Interviewer: The target is a response regulator receiver domain-containing protein from Algoriphagus.

Its sequence is: MSDTKKILVGEDSSVIINLTKSVLAFENYQMKAARNGKQVLDMLDKEDFDLILMDISMPVMDGALCTQEIRKLEDEKKSKIPIIAISGNVHNYTMDELRKFGFDDFIQKPLDFDKVLATVKKHLN

The starting minibinder is: QDAMERAFRLAEEVLEALMKSDDPDEAAEKYQDFERRFDELMEEDEDEGDDDKEEFEEFREEIRRFFQMAARRLRRRKRERERQ

Predicted structure:
């Protein structure tokens, strides 16, 4: 279905993964989850996605560093995917720094699920 | 430890049930069932440390926020169907 949007979520918590999947389903968005930045990159190599929700505190590879790597990809369809940062109450980056890594927007935890949907919809056009 | 694993599975079960609901009253009943089962789980594990209790309450709060959003959207969808 070309109209069905597919979202990749970088998140290592099974509960948050399932919550996010349930939230995105209200708008009929499809979702796949990656539990670390390496898995995000592996999934982008195998599949096409319309948007990425990236937890910047993931283990193995920091979500900000993962985003930098995505922006370096030669395939412009993938390197220009909208990427929304998800961060907790404390993180190491300012909004200006997040934009320099290549993030297009930001959502702060604890998640306001209506805001999650609105932000995703904003960047999917 | 074992209680946390059970709490996690209870959360997954309730999330799936709320997602399958298309009736806000049914969703409320499933959420009330979650609250009852979560209370029972917490009573069985009263000797857990304070850190474990904080984590359990975070699970409960996340499920509550999801239910509140789901209920609002189900009520809106029901009103829209009734106008057609």
């Amino acid at each position: 279905m070309s109209d069905t949007k597919k979202i990749l979520v970088g998140e290592d918590s099974s509960v948050i993964i399932n919550l996010t999947k349930s939230v995105l389903a209200f708008e009929n968005y499809q979702m796949k989850a990656a539990r670390n930045g390496k898995q995000v990159l592996d999934m982008l190599d195998k599949e096409d996605f319309d948007l990425i929700l990236m937890d910047i505190s993931m283990p193995v590879m920091d979500g900000a560093l993962c985003t930098q790597e995505i922006r370096k990809l030669e395939d412009e369809k993938k390197s220009k995917i909208p990427i929304i940062a998800i961060s907790g109450n404390v993180h190491n980056y300012t909004m200006d720094e997040l934009r320099k890594f290549g993030f297009d927007d930001f959502i702060q935890k604890p998640l306001d699920f209506d805001k999650v949907l609105a932000t995703v919809k904003k960047h999917l056009n | 430890q074992d209680a946390m694993e059970r709490a996690f599975r209870l959360a997954e079960e309730v999330l799936e049930a709320l997602m399958k609901s298309d009736d806000p009253d049914e969703a409320a009943e499933k959420y009330q069932d979650f609250e009852r089962r979560f209370d029972e789980l917490m009573e069985e594990d009263e000797d857990e440390g304070d850190d474990d209790k904080e984590e359990f309450e975070e699970f409960r709060e996340e499920i509550r926020r999801f239910f509140q959003m789901a209920a609002r959207r189900l009520r809106r969808r029901k009103r829209e169907r009734e106008r057609q």

Designer: Every structure and outcome here is a computer prediction, with no experiment to confirm it.

Interviewer: Suppose the binder has aspartate in place of Phe66, methionine in place of Arg73 and tyrosine in place of Arg77. Is that an upgrade?

Designer: No, a predicted downgrade. All sit in helix 3, but neither this mutant nor the start docks convincingly, so no contacts explain it.

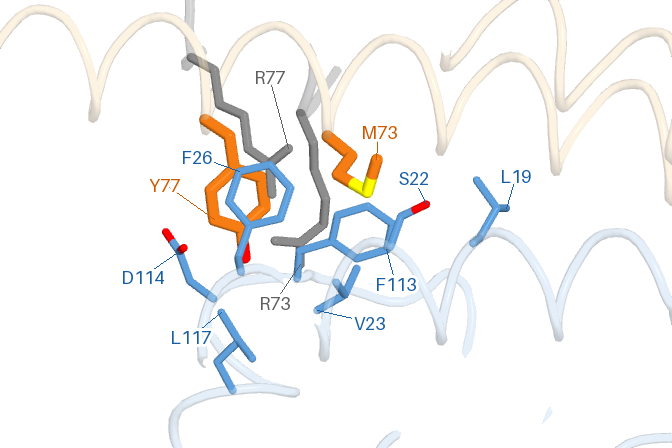
Methionine at 73 and tyrosine at 77 near target Phe26 and Asp114, with the old binder laid onto the new pose (old side chains gray, new orange, target blue). Dashes in these pictures mark polar contacts in a single prediction; the text counts only contacts that most of the models share.

Interviewer: How does leucine in place of Phe8 stack up against the start?

Designer: Roughly level in the predictions. A smaller hydrophobic side chain here in helix 1 leaves the binding position uncertain.

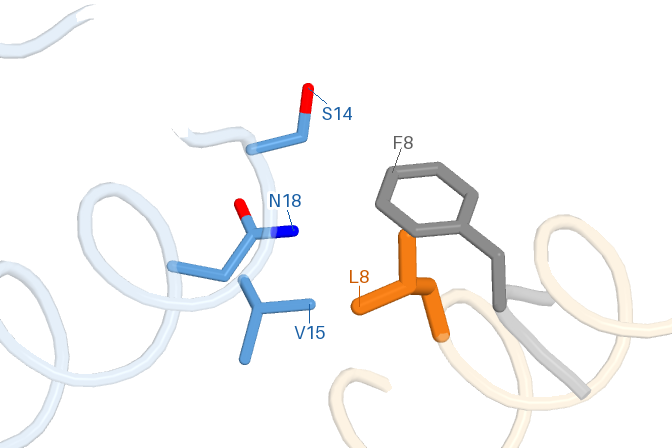
Leucine in place of Phe8, with target Ser14, Val15 and Asn18.

Interviewer: Are tryptophan in place of Glu62, alanine in place of Phe66 and phenylalanine in place of Arg77 an upgrade?

Designer: No, a computed downgrade. Helix 3 gains and loses aromatic rings, but there is still no reliable arrangement to interpret.

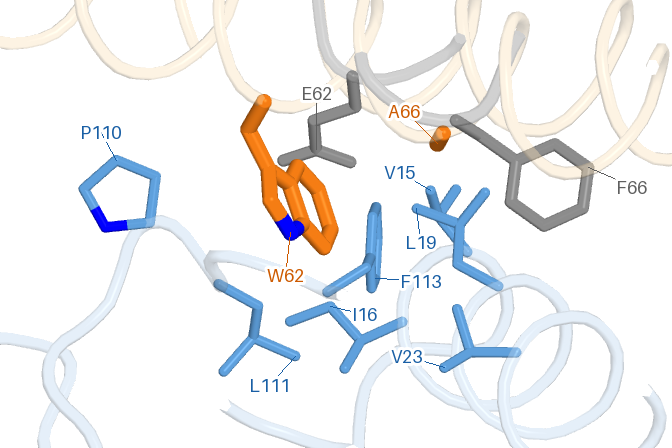
Tryptophan at 62 and alanine at 66, with target Leu19, Val23 and Phe113.

Interviewer: Can I order tryptophan in place of Phe8 without losing binding?

Designer: Yes, predicted binding holds about steady, though from an unconvincing start. A larger ring settles the docking no better than leucine does.

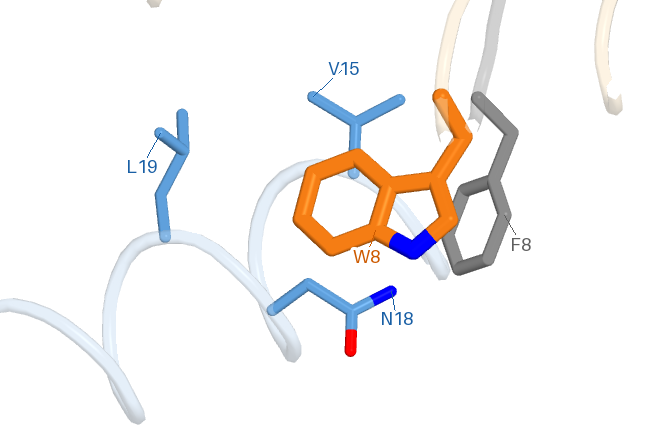
Tryptophan in place of Phe8 near target Val15 and Asn18, with the old binder laid onto the new pose.

Interviewer: Suppose someone swaps in asparagine in place of Arg73. Would that help?

Designer: No, it is modelled as worse. A long, positive side chain becomes short and neutral, but without trustworthy contacts the cause is unclear.

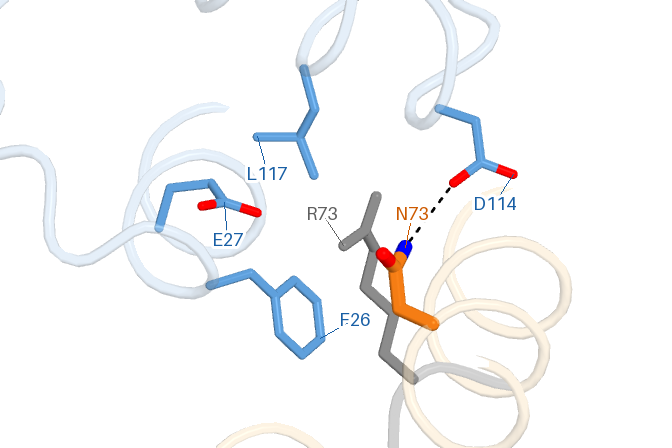
Asparagine in place of Arg73, with target Phe26 and Glu27.

Interviewer: How do isoleucine in place of Leu15, arginine in place of Glu29 and leucine in place of Glu62 compare with the start?

Designer: Far ahead in predicted binding, and this mutant becomes the current lead. It now docks in a defined way. Binder Ile15 rests against target Leu19, and binder Leu62 against target Leu19 and Phe113, while Arg29, in helix 2, makes no lasting contact. Removing a charge from that hydrophobic surface plausibly helps, but the replacements arrive together, so none can take the credit.

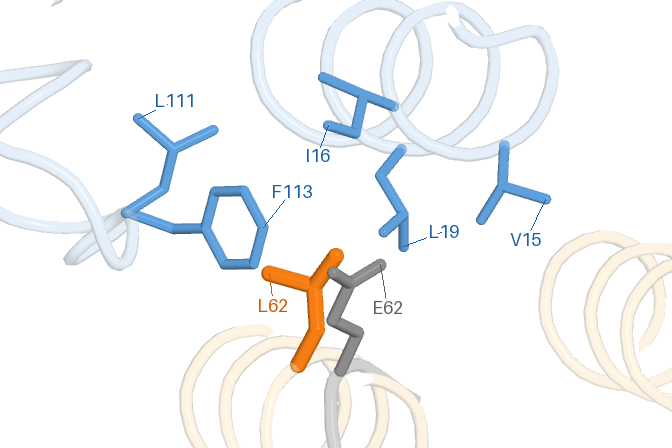
Leucine in place of Glu62, with target Leu19 and Phe113.

Interviewer: Is asparagine in place of Glu12 an upgrade on the current lead?

Designer: No, more of a sidegrade in the predictions, so it isn't kept. Both side chains hydrogen-bond from helix 1 to target Asn18, suggesting the charge is dispensable. Elsewhere, binder Phe66 gains target Phe26 while Leu62 loses target Phe113.

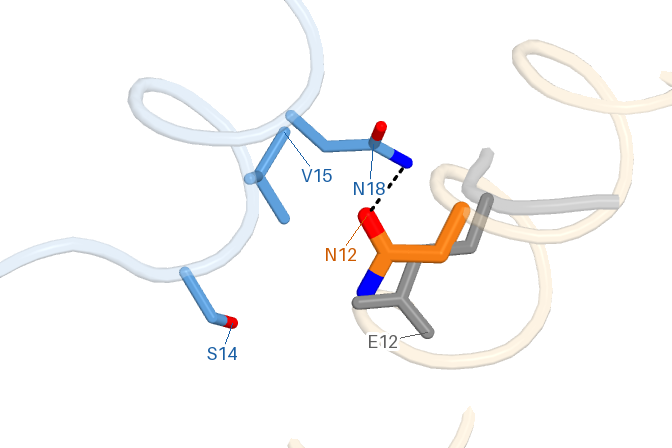
Asparagine in place of Glu12, with target Asn18.

Interviewer: Can I safely order lysine in place of Glu12, isoleucine in place of Ala70 and tyrosine in place of Arg72?

Designer: No, binding is expected to drop. Lys12 only grazes target Asn18, and Tyr72 cannot keep arginine's salt bridge to target Asp114. Ile70 meets target Phe26 as alanine does. Binder Arg73 also loses its salt bridge to target Glu27, and Leu62 and Arg65 leave target Phe113. The lost polar pairings may matter, but none is isolated.

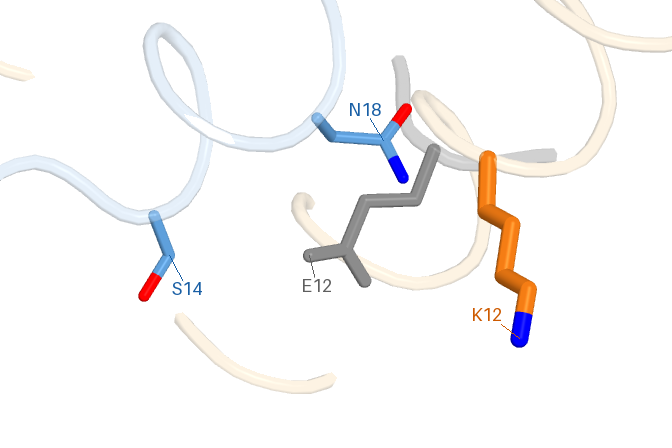
Lysine in place of Glu12, with target Ser14 and Asn18.

Interviewer: Suppose we use alanine in place of Asp51, alanine in place of Ile63 and serine in place of Ala70. An upgrade?

Designer: No, a modelled downgrade. Position 51 has no stable target contact either way. Ala63 no longer reaches target Leu19, and Ser70 only brushes target Phe26. Binder Phe66 picks up that ring, while Leu62 loses target Phe113. Thinner coverage of Leu19 is one plausible cause.

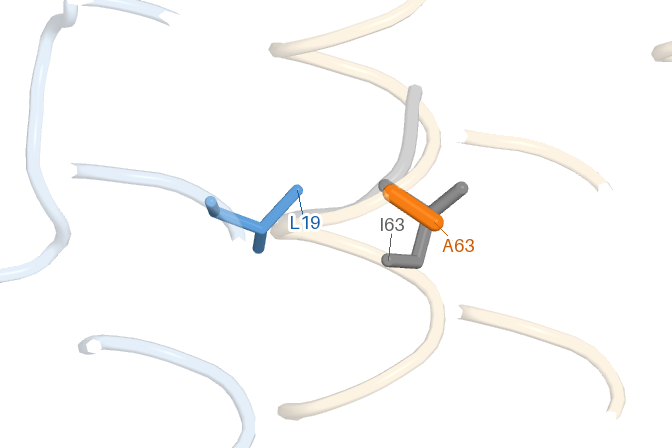
Alanine in place of Ile63, with target Leu19.

Interviewer: How do leucine in place of Ile15, methionine in place of Arg65 and tryptophan in place of Phe66 stack up?

Designer: Far behind in the predictions, with no dependable docking left. In the current lead, Ile15 touches target Leu19, Arg65 lies on target Pro110 and Phe113 and hydrogen-bonds to the Leu111 backbone, and Phe66 sits among target Leu19, Ser22, Val23 and Phe113. Methionine cannot donate that bond and tryptophan may be too bulky, though the blame can't be divided.

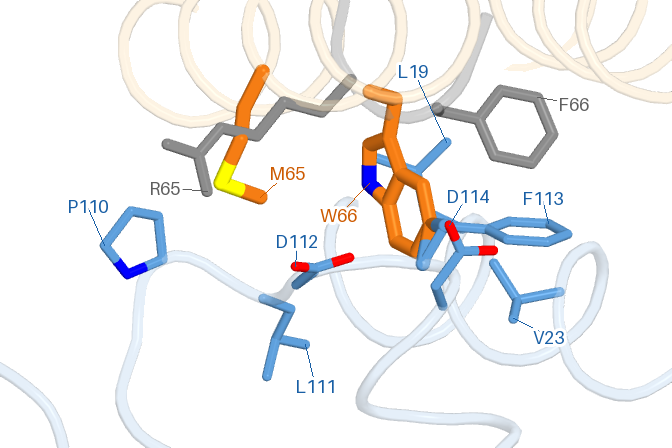
Methionine at 65 and tryptophan at 66, with target Leu19, Leu111 and Phe113.

Interviewer: Are glycine in place of Ile15, lysine in place of Leu62 and valine in place of Ala70 an upgrade?

Designer: No, a large predicted downgrade, and the docking becomes uncertain. The original residues cover target Leu19, Phe113 and Phe26. Glycine removes a side chain and tends to loosen helices, while lysine brings charge to a hydrophobic patch. Either could contribute.

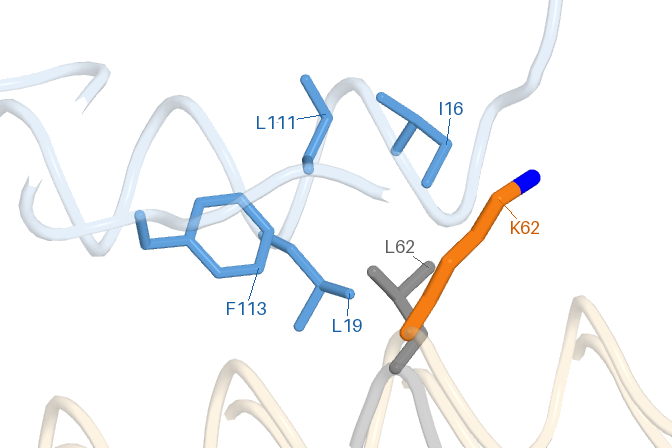
Lysine in place of Leu62, with target Leu19 and Phe113.

Interviewer: Can I order just arginine in place of Leu62 without losing binding?

Designer: No, predicted binding drops steeply. This replacement alone erases the defined interface. Leucine nestles against target Leu19 and Phe113, where a charge is probably costly to bury. That fits the poor showing of designs with glutamate or lysine here.

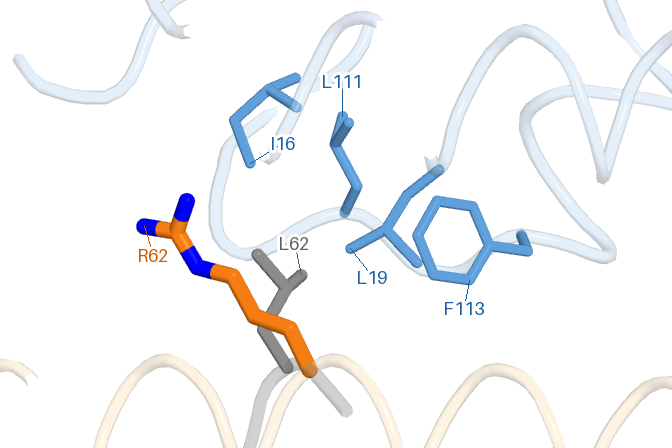
Arginine in place of Leu62, with target Leu19 and Phe113.

Interviewer: Suppose the binder takes lysine in place of Met19, leucine in place of Phe59 and lysine in place of Met69. Would that help?

Designer: No, it is computed to be far worse and has no clear placement. In the current lead, Met19 contacts target Ser22 and Phe26, Phe59 covers target Val15, and Met69 spans target Val23, Phe26 and Phe113. Lysines likely suit that greasy surface poorly, though the lost ring could matter too.

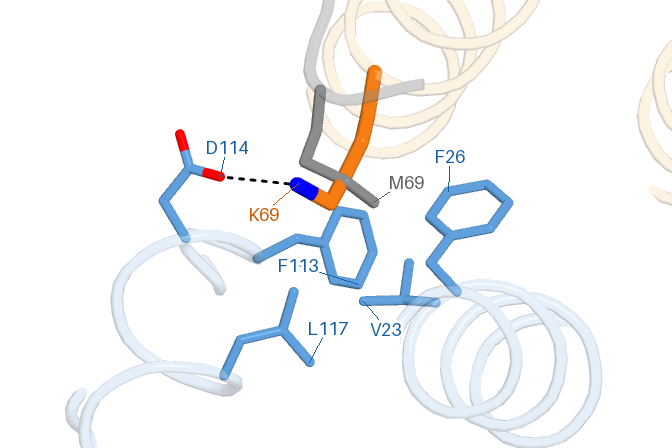
Lysine in place of Met69, with target Val23, Phe26 and Phe113.

Interviewer: How does leucine in place of Phe66 stack up against the current lead?

Designer: Behind it in the model. Leucine keeps target Leu19 and Phe113 but gives up Ser22 and Val23, and binder Leu62 slips off target Phe113. The site seems to need the ring's reach as well as its hydrophobicity.

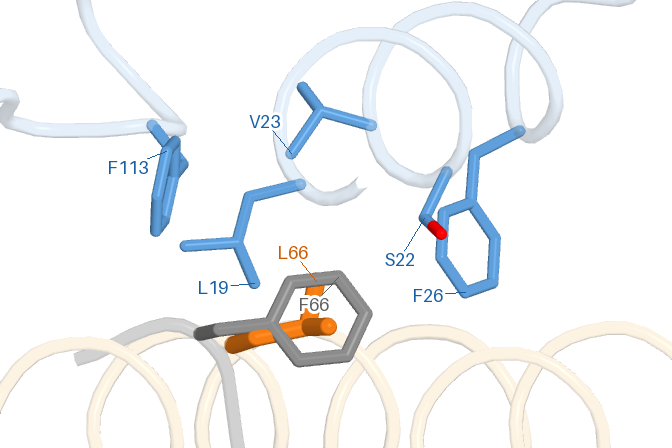
Leucine in place of Phe66, with target Leu19, Ser22, Val23 and Phe113.

Interviewer: Is valine in place of Leu62 an upgrade?

Designer: No, a predicted downgrade. Valine retains target Phe113 but not Leu19, and binder Arg65 loses its hold on Phe113. It is probably too short to bridge the patch, although it preserves the docking that arginine disrupts.

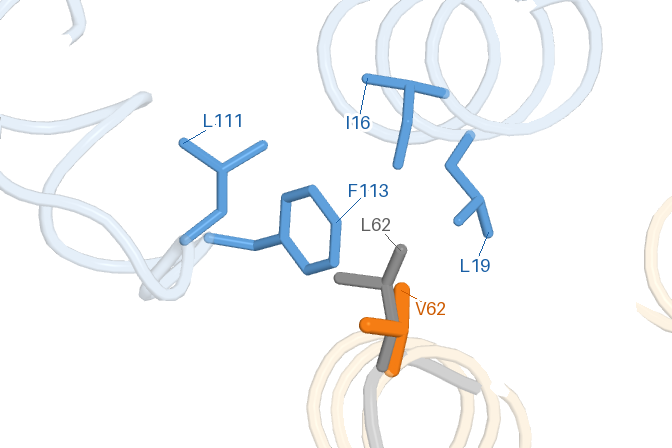
Valine in place of Leu62, with target Leu19 and Phe113.

Interviewer: Can I order threonine in place of Ala70 without losing binding?

Designer: Yes, binding is predicted to improve, and this becomes the current lead. Threonine has less contact with target Phe26 than alanine, while binder Phe66 gains that ring. The same gain appears in mutants that don't improve, so the contacts don't fully explain this one.

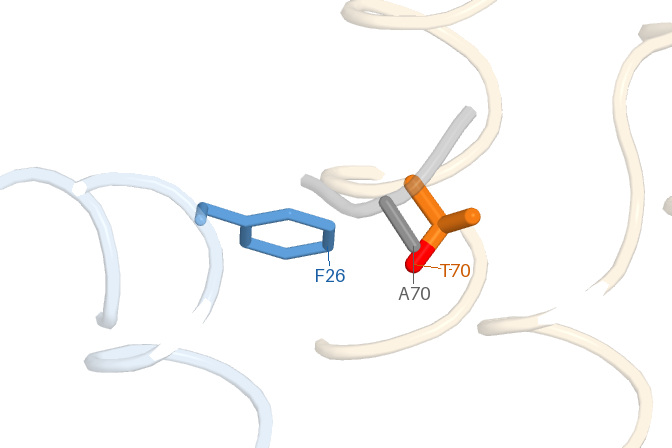
Threonine in place of Ala70, with target Phe26.

Interviewer: Suppose someone adds tyrosine in place of Phe59. Is that an upgrade?

Designer: Yes, a modelled upgrade, and it is carried forward. The ring stays on target Val15, now meets Ile16 and adds a hydrogen bond to Ser13. Binder Leu62 reaches target Ile16 too. The hydroxyl apparently finds a polar partner without sacrificing hydrophobic contact.

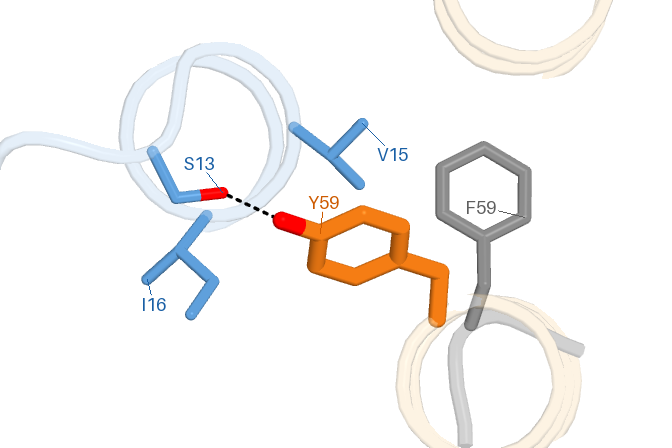
Tyrosine in place of Phe59, with target Ser13, Val15 and Ile16.

Interviewer: How does glutamate in place of Phe8 stack up against the current lead?

Designer: Ahead in predicted binding, so it stays. Both side chains lie against target Val15. Binder Thr70 settles onto target Phe26, while Arg73 loses its salt bridge to target Glu27. These shifts offer no clear explanation, though a ring seems unnecessary at position 8.

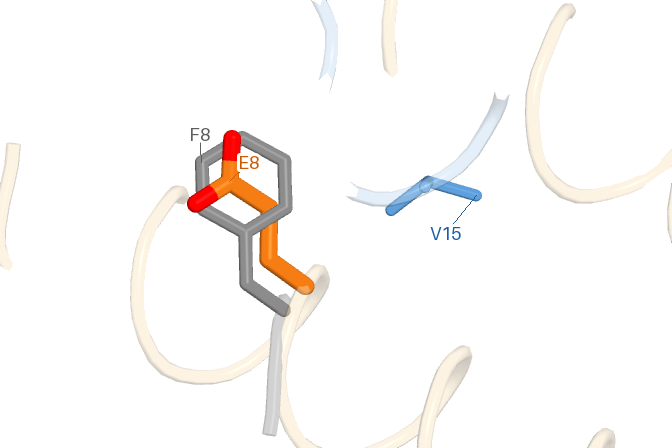
Glutamate in place of Phe8, with target Val15.

Interviewer: Which design comes out best?

Designer: That last mutant, predicted to be far better than the start, with a confidently modelled interface. It carries Glu8, Ile15, Arg29, Tyr59, Leu62 and Thr70.

Its sequence is: QDAMERAERLAEEVIEALMKSDDPDEAARKYQDFERRFDELMEEDEDEGDDDKEEFEEYRELIRRFFQMTARRLRRRKRERERQ

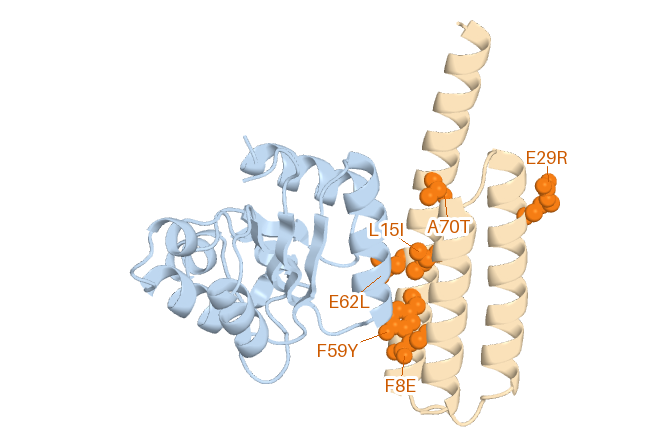
The final complex, with the target pale blue, the binder pale orange and side chains that differ from the start as orange spheres.

Interviewer: What does this target want from a binder?

Designer: The predictions favor hydrophobic coverage of target Leu19, Val23, Phe26 and Phe113, mostly from binder helix 3. The clearest preferences are leucine at 62 and phenylalanine at 66. Binder Ile63 and Met69, with Ile15 and Met19 from helix 1, complete that surface, though they are only changed in combinations.

Around it, the models favor tyrosine at 59 for target Ser13 and Val15, threonine at 70 beside target Phe26, and glutamate at 8 by target Val15. Binder Arg65 bonds to the backbone of target Pro110 and Leu111, and Arg72 pairs with target Asp114, so both look worth keeping.

The predictions argue against charge at 62 and smaller side chains at 62 or 66, and more tentatively against lysine at 19 or 69 and alanine at 63.